# Nanobody variants against an SMI1/KNR4 family protein

The target was an SMI1/KNR4 family protein from Pseudomonadota.

Target sequence: MNIKSISGVAEINKGATQNELISLEVQLGNSIPSEYRTLLENANGFALKNGLIVYPTAEIFERNETFEVTEYAPGYLAIGDDSGGRAILISIEGNGVYLVDQGSMDPDEFELLSPTLSDWILQGCKLV

Starting nanobody, numbered sequentially rather than by an antibody scheme: QVQLQESGGGLVQAGGSLRLSCTTSGRTDSIVLISWFRQAPGEEREFVGAISWNGRITYYADSVKGRFTISRDNAKNTFYLQMNSLKTEDTAVYYCAALEKGPIFSEENFPYWGQGTQVTVSS

Folding the sequences together gives this model.
Amino acid sequence: MNIKSISGVAEINKGATQNELISLEVQLGNSIPSEYRTLLENANGFALKNGLIVYPTAEIFERNETFEVTEYAPGYLAIGDDSGGRAILISIEGNGVYLVDQGSMDPDEFELLSPTLSDWILQGCKLV
Amino acid sequence: QVQLQESGGGLVQAGGSLRLSCTTSGRTDSIVLISWFRQAPGEEREFVGAISWNGRITYYADSVKGRFTISRDNAKNTFYLQMNSLKTEDTAVYYCAALEKGPIFSEENFPYWGQGTQVTVSS
Repeated sequence: MNIKSISGVAEINKGATQNELISLEVQLGNSIPSEYRTLLENANGFALKNGLIVYPTAEIFERNETFEVTEYAPGYLAIGDDSGGRAILISIEGNGVYLVDQGSMDPDEFELLSPTLSDWILQGCKLV
Repeated sequence: QVQLQESGGGLVQAGGSLRLSCTTSGRTDSIVLISWFRQAPGEEREFVGAISWNGRITYYADSVKGRFTISRDNAKNTFYLQMNSLKTEDTAVYYCAALEKGPIFSEENFPYWGQGTQVTVSS
């Protein structure tokens, strides 16, 4: 995954360590998808100038708890937000990158951003 | 507030096995995992292994991997550390600890601890 080439990058953290990834998976109680693991190994969170934030491992559990993702969108994981009240979700077992209002967290209202996480990164993390 | 109580420690010969229990009581709704740590005399406390609260994800220190197994009895809120092929260097006080959030390898992030149970492995 080539995060440095995304237009409008504001901040890129160094890649997550294996200890950070293990700590995340134990706290979540699930393995994370391989594409998401690869993303975090390349950058442990990053931000774009347009307000997109992809969370570092240290924040992911708490953000998902705050949005109540397990209760309202079981099988999904919030990996970021748009700084405008919407969350970026991935499927733990399936595919797709989704956008949803943080207040509803309703799967019937998910907007598909990309068919895969790798494609979403390749296209520059577009929110449309 | 969660309260933790270890049991099952004792004297065992090298090559033997022992099972420790960690019984949880009180409020557990914020707990995300249970970990085992150990401390040998004159040494720093070290991470042994962890289990997620739902029991699905376990992780072990390299020094015990393949010999120790952590599990949960869902019906009793009891966690076990099964220790096989014990060595004299496994002699330590063993503690269970509960985590609400944060890194799992650093003891300073764990707000809740049991009082410990002694394991002594003789040659």

All structures and effects described here were predicted by computation, and none was checked at the bench.

## CDR1 and CDR2 around target Val26

The first step paired L33F in the nanobody's CDR1 with I57L in CDR2, and predicted affinity decreased. Binder Leu33 had rested on target Val26, while binder Ile57 lay across target Glu25, Val26, Gly29 and Asn30, where a helix gives way to a loop. The variant could not be placed reliably on the target. A bulky ring or a differently branched side chain may have disturbed the fit around Val26, but neither mutation could be blamed alone.

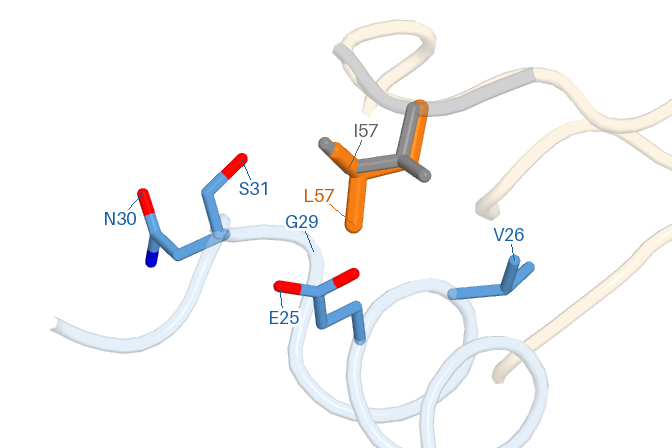
I57L, overlaid on the earlier design's pose, with the old side chain in gray, the new one in orange and target Glu25, Val26, Gly29, Asn30 and Ser31 in blue. The close-ups each come from a single predicted structure, whose polar contacts are dashed; the text goes by what most predictions agree on, which may be fewer bonds.

## The surface facing target Phe61

E100D, in CDR3, was predicted to destabilize the complex relative to the starting design, which remained the incumbent. Binder Glu100 had only grazed target Phe61, and the aspartate variant had no dependable binding geometry. Aspartate keeps the charge but is one methylene shorter, so a negative charge alone was apparently not enough.

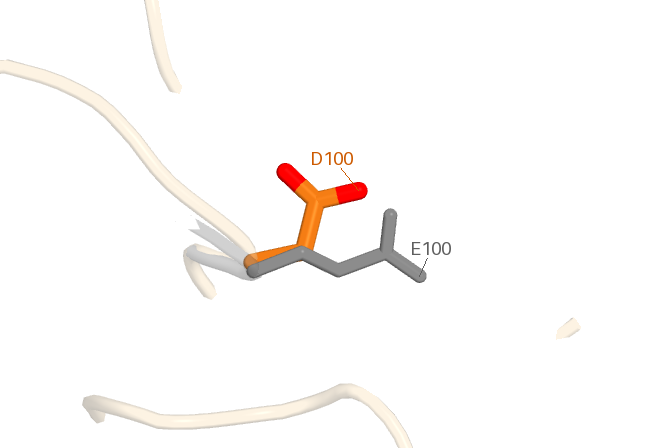
E100D, with no target residue near enough to be drawn.

With E100I, the predicted effect was also negative. A hydrophobic side chain might seem a natural neighbor for target Phe61, but the model gave no trustworthy placement. Since both replacements fared worse, glutamate may have helped shape CDR3; its faint target contact did not explain the results.

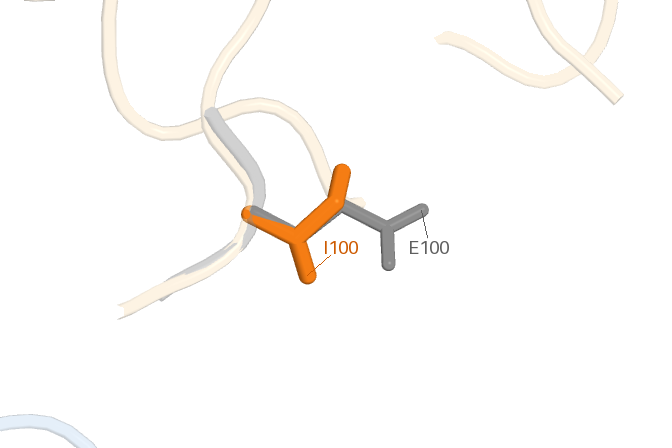
E100I, with no target residue within drawing range.

The V32Y variant was predicted to bind more weakly. Binder Val32, in CDR1, had sat against target Phe61, and with tyrosine there the arrangement became uncertain. Aromatic rings can pair well, but they need room, and this site may have accommodated only something compact.

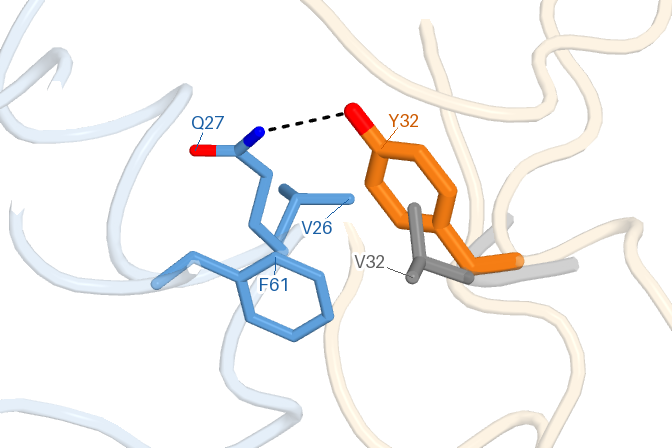
V32Y beside target Val26, Gln27 and Phe61.

## Contacts at target Gly29 and Phe61

N54S, in CDR2, was predicted to diminish binding. Binder Asn54 had formed a hydrogen bond to the backbone of target Gly29, and the serine variant did not settle into a clear pose. Serine can also donate a hydrogen bond, but it is shorter and perhaps could not reach the same partner.

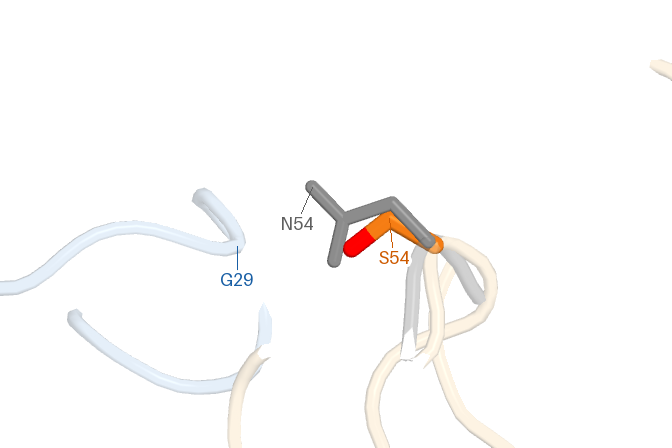
N54S near target Gly29, with the variant superimposed on the earlier design's pose.

Back in CDR1, predicted affinity decreased with V32M. Whether methionine kept the valine's contact with target Phe61 could not be read from the uncertain model. Methionine is hydrophobic and flexible but, like tyrosine, longer than valine, which again suggested limited space. The starting design was still the incumbent.

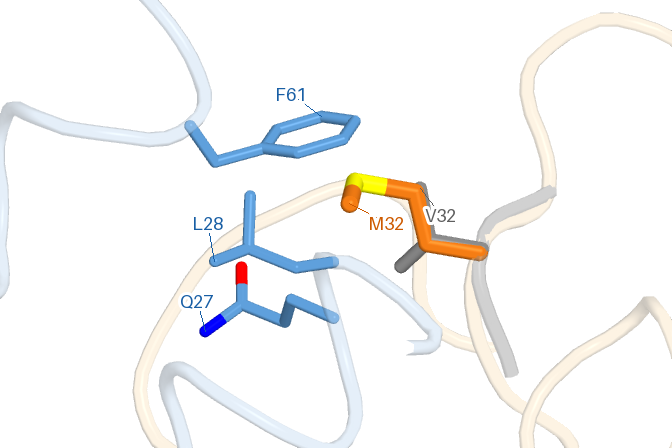
V32M laid onto the earlier design's pose, with target Gln27, Leu28 and Phe61.

## CDR3 along the target helix

S106E was predicted to stabilize the complex greatly, and the variant became the incumbent. Neither serine nor glutamate at this CDR3 position held a persistent contact with the target. The visible change was next door, where binder Phe105, already against target Asn19, now also met target Ile22. The glutamate may have favored a loop conformation that seated the ring better, or acted through longer-range electrostatics, but direct contacts did not account for so large a gain.

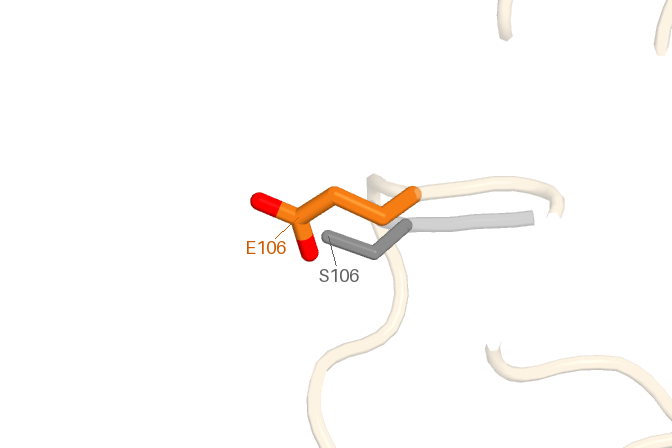
S106E, with no target residue close enough to appear.

On that background, P103L had a negative predicted effect. Binder Pro103 had brushed target Ser23, whereas leucine made no lasting contact, and the interface shifted around it. Binder Val32 gained target Val26, binder Tyr59 hydrogen-bonded to target Glu25, and the backbone of binder Phe105 bonded to target Ser23. In exchange, Val32 left target Phe61, binder Ser52 left Val26, and binder Asn54 lost its bond to target Gly29. Proline restricts the backbone, so removing it plausibly let the nanobody slip into a less favorable position.

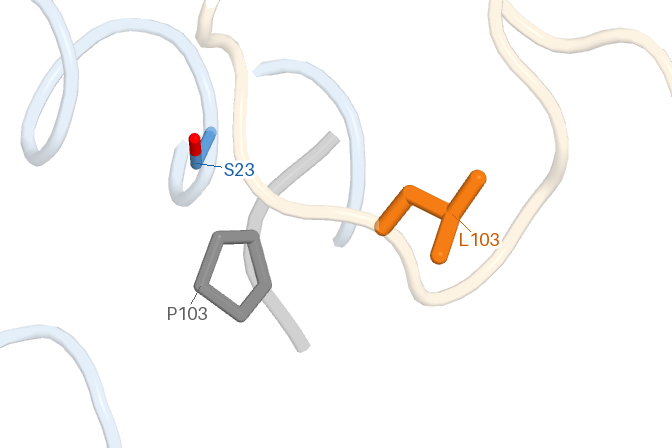
P103L next to target Ser23.

Predicted affinity decreased sharply with F105Y. Binder Phe105 had covered target Asn19 and Ile22, and the tyrosine variant could not be positioned with any certainty. The only chemical difference is a hydroxyl, which may have crowded the helix or been buried without a hydrogen-bonding partner.

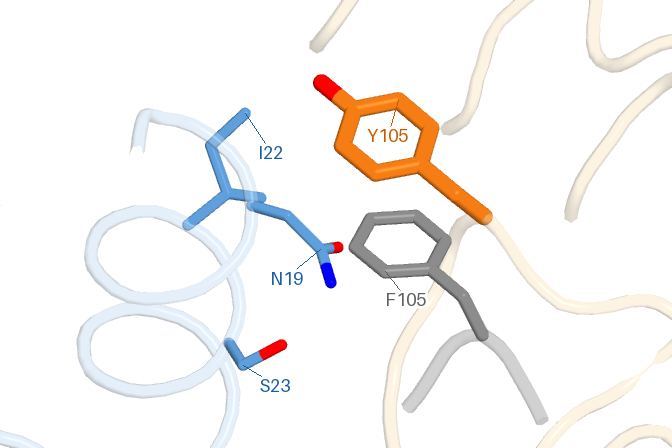
F105Y with target Asn19, Ile22 and Ser23.

## The target loop and the Gln27–Phe61 patch

R56S, in CDR2, was predicted to diminish binding severely. Binder Arg56 had hydrogen-bonded to target Asn30 in the starting design, though in the incumbent it only skimmed target Gly29 and Asn30. No reliable complex emerged with serine. Such light contact did not explain the size of the loss, although arginine's reach or positive charge may have mattered.

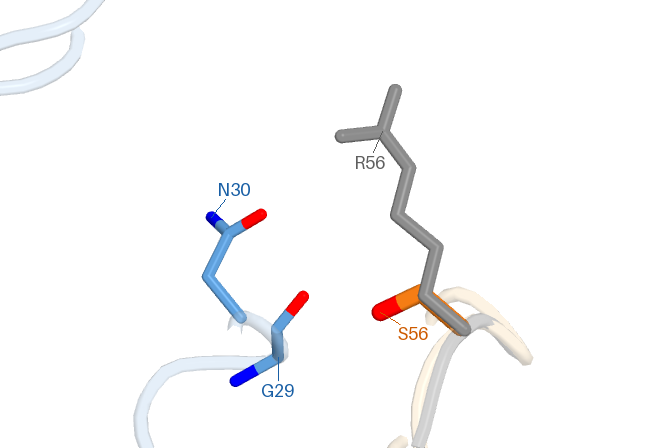
R56S superimposed on the earlier design's pose, beside target Gly29 and Asn30.

The next step, V32I, gave a nanobody predicted to bind far more weakly. In the incumbent, binder Val32 nestled against both target Gln27 and Phe61; with isoleucine, the binding mode was unresolved. Isoleucine retains valine's β-branch and adds just one carbon. Taken with tyrosine and methionine, it suggested that even modest extra bulk was unwelcome here.

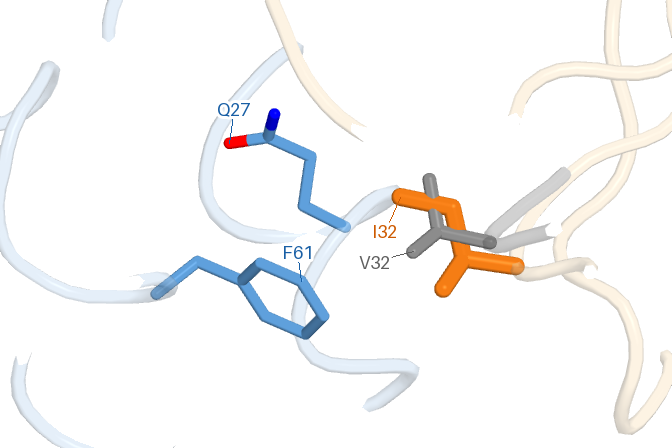
V32I alongside target Gln27 and Phe61.

K101P, in CDR3, was predicted to destabilize the complex. Binder Lys101 had made only glancing contact with target Gln27, and proline settled against target Phe61. However, the backbone hydrogen bond from binder Ile104 to target Ser23 disappeared. Proline's ring may have redirected the loop, gaining a local contact at the cost of a more useful one.

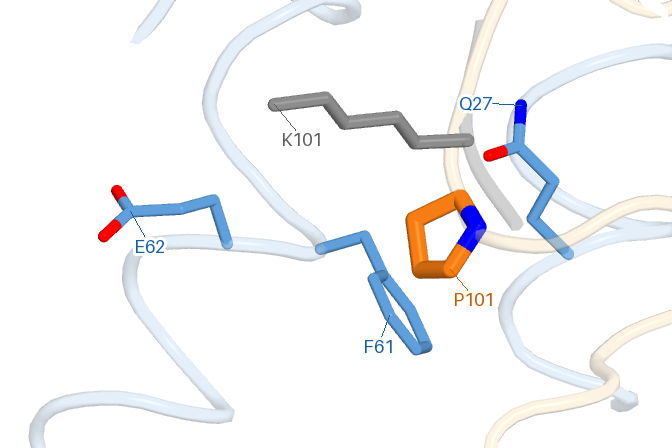
K101P with target Gln27, Phe61 and Glu62.

## The helix face at target Ile22 and Val26

R56E and Y59F came together in CDR2, and the predicted effect was strongly negative. Binder Arg56 had lain at the edge of target Gly29 and Asn30, and binder Tyr59 against target Ile22; the variant had no credible pose to compare. The charge reversal could not be separated from the loss of the hydroxyl, though R56S had already suggested that the arginine was hard to replace.

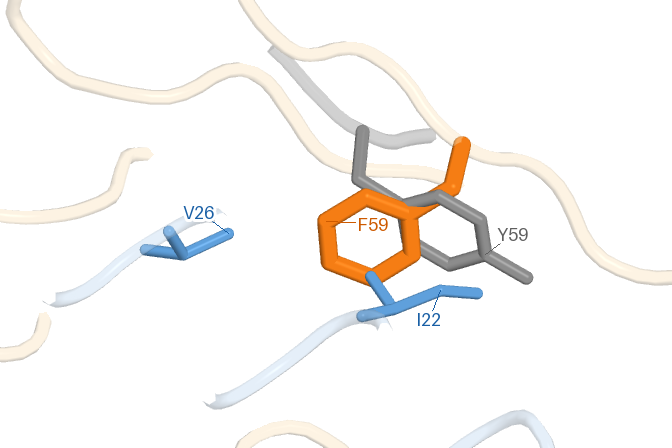
Y59F near target Ile22 and Val26.

D29S and Y59T together were predicted to boost binding, and both joined S106E in the new incumbent. Binder position 29, in CDR1, had no sustained target contact as either aspartate or serine. Binder Thr59 kept the tyrosine's contact with target Ile22, so that contact did not require a ring, and binder Lys101 now leaned on target Phe61. Less bulk at position 59 or the removal of a charge from CDR1 could have improved the seating, but the step did not distinguish them.

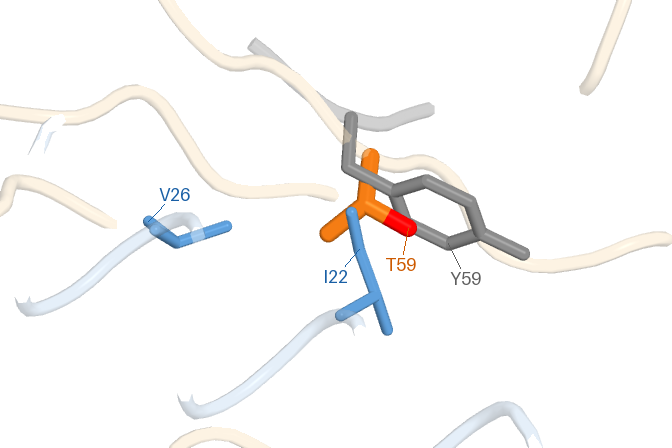
Y59T facing target Ile22 and Val26.

With L33A, predicted affinity increased, and this mutation was carried forward too. Binder Leu33 had pressed against target Val26 and Gln27, whereas alanine scarcely reached Val26. The reduced contact did not itself explain the gain. One reading was that leucine had crowded the interface and alanine let its neighbors settle, which would also fit the poorer result of the pair containing the larger Phe33.

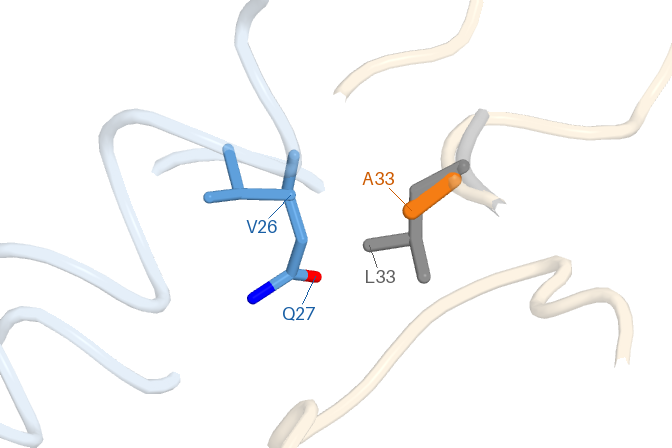
L33A beside target Val26 and Gln27.

Combining I57L in CDR2 with I104M in CDR3 was predicted to destabilize the complex substantially, so the incumbent stood. Binder Leu57 still touched target Glu25, Val26, Gly29 and Asn30. Binder Met104 kept the backbone hydrogen bond to target Ser23 and the packing against Ser23 and Val26, and also reached target Ile22. Farther away, however, binder Lys101 lost target Phe61 and Glu62. Replacing the β-branched isoleucines may have altered how the nanobody sat on the helix. I57L appeared in two unfavorable pairs but never alone, so its own effect remained unknown.

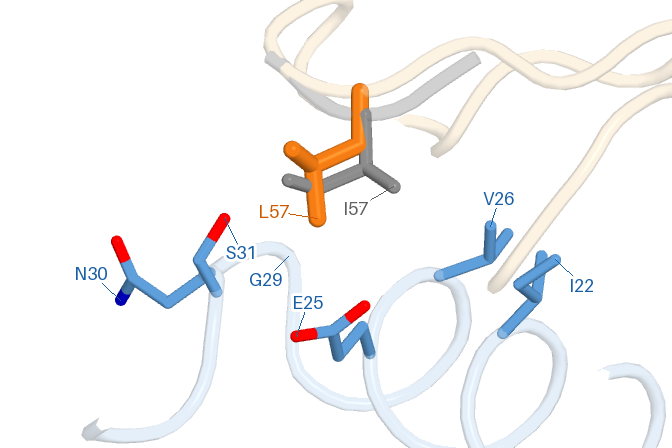
I57L among target Ile22, Glu25, Val26, Gly29, Asn30 and Ser31.

## The interface as a whole

The best design carried D29S, L33A, Y59T and S106E. It was predicted to bind far more tightly than the starting nanobody, and its interface was modelled with confidence.

Final sequence: QVQLQESGGGLVQAGGSLRLSCTTSGRTSSIVAISWFRQAPGEEREFVGAISWNGRITTYADSVKGRFTISRDNAKNTFYLQMNSLKTEDTAVYYCAALEKGPIFEEENFPYWGQGTQVTVSS

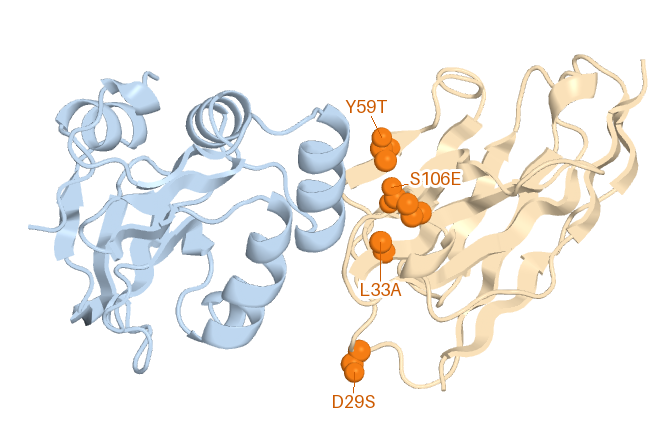
The whole final complex, with the target in pale blue, the nanobody in pale orange and the side chains changed by D29S, L33A, Y59T and S106E as orange spheres.

The predictions favored a binder that covered the target helix from Asn19 to Gln27 with closely fitted, largely nonpolar side chains. Binder Phe105 lay over target Asn19 and Ile22, binder Thr59 met Ile22, and binder Ser52, Ile57 and Ile104 gathered around target Val26. The backbone of binder Gly102 and Ile104 hydrogen-bonded to target Gln27 and Ser23, respectively.

Beyond the helix, they favored polar side chains with enough reach for the target loop: binder Asn54 bonded to the Gly29 backbone and binder Arg56 to Asn30. Target Phe61 was best met by a compact valine at binder position 32, together with binder Lys101, which also formed a salt bridge with target Glu62. Among supporting binder positions, the preference was for alanine at 33, glutamate at 100 and 106, proline at 103, and serine at 29 in combination with Thr59.

The binder changes to avoid, on these predictions, were extra bulk at 32, a shorter side chain at 54, loss of the arginine at 56, a hydroxyl on the ring at 105, and leucine at 57 combined with either phenylalanine at 33 or methionine at 104. Adding proline at 101 or removing it from 103 was also disfavored, as each made new contacts while giving up established ones.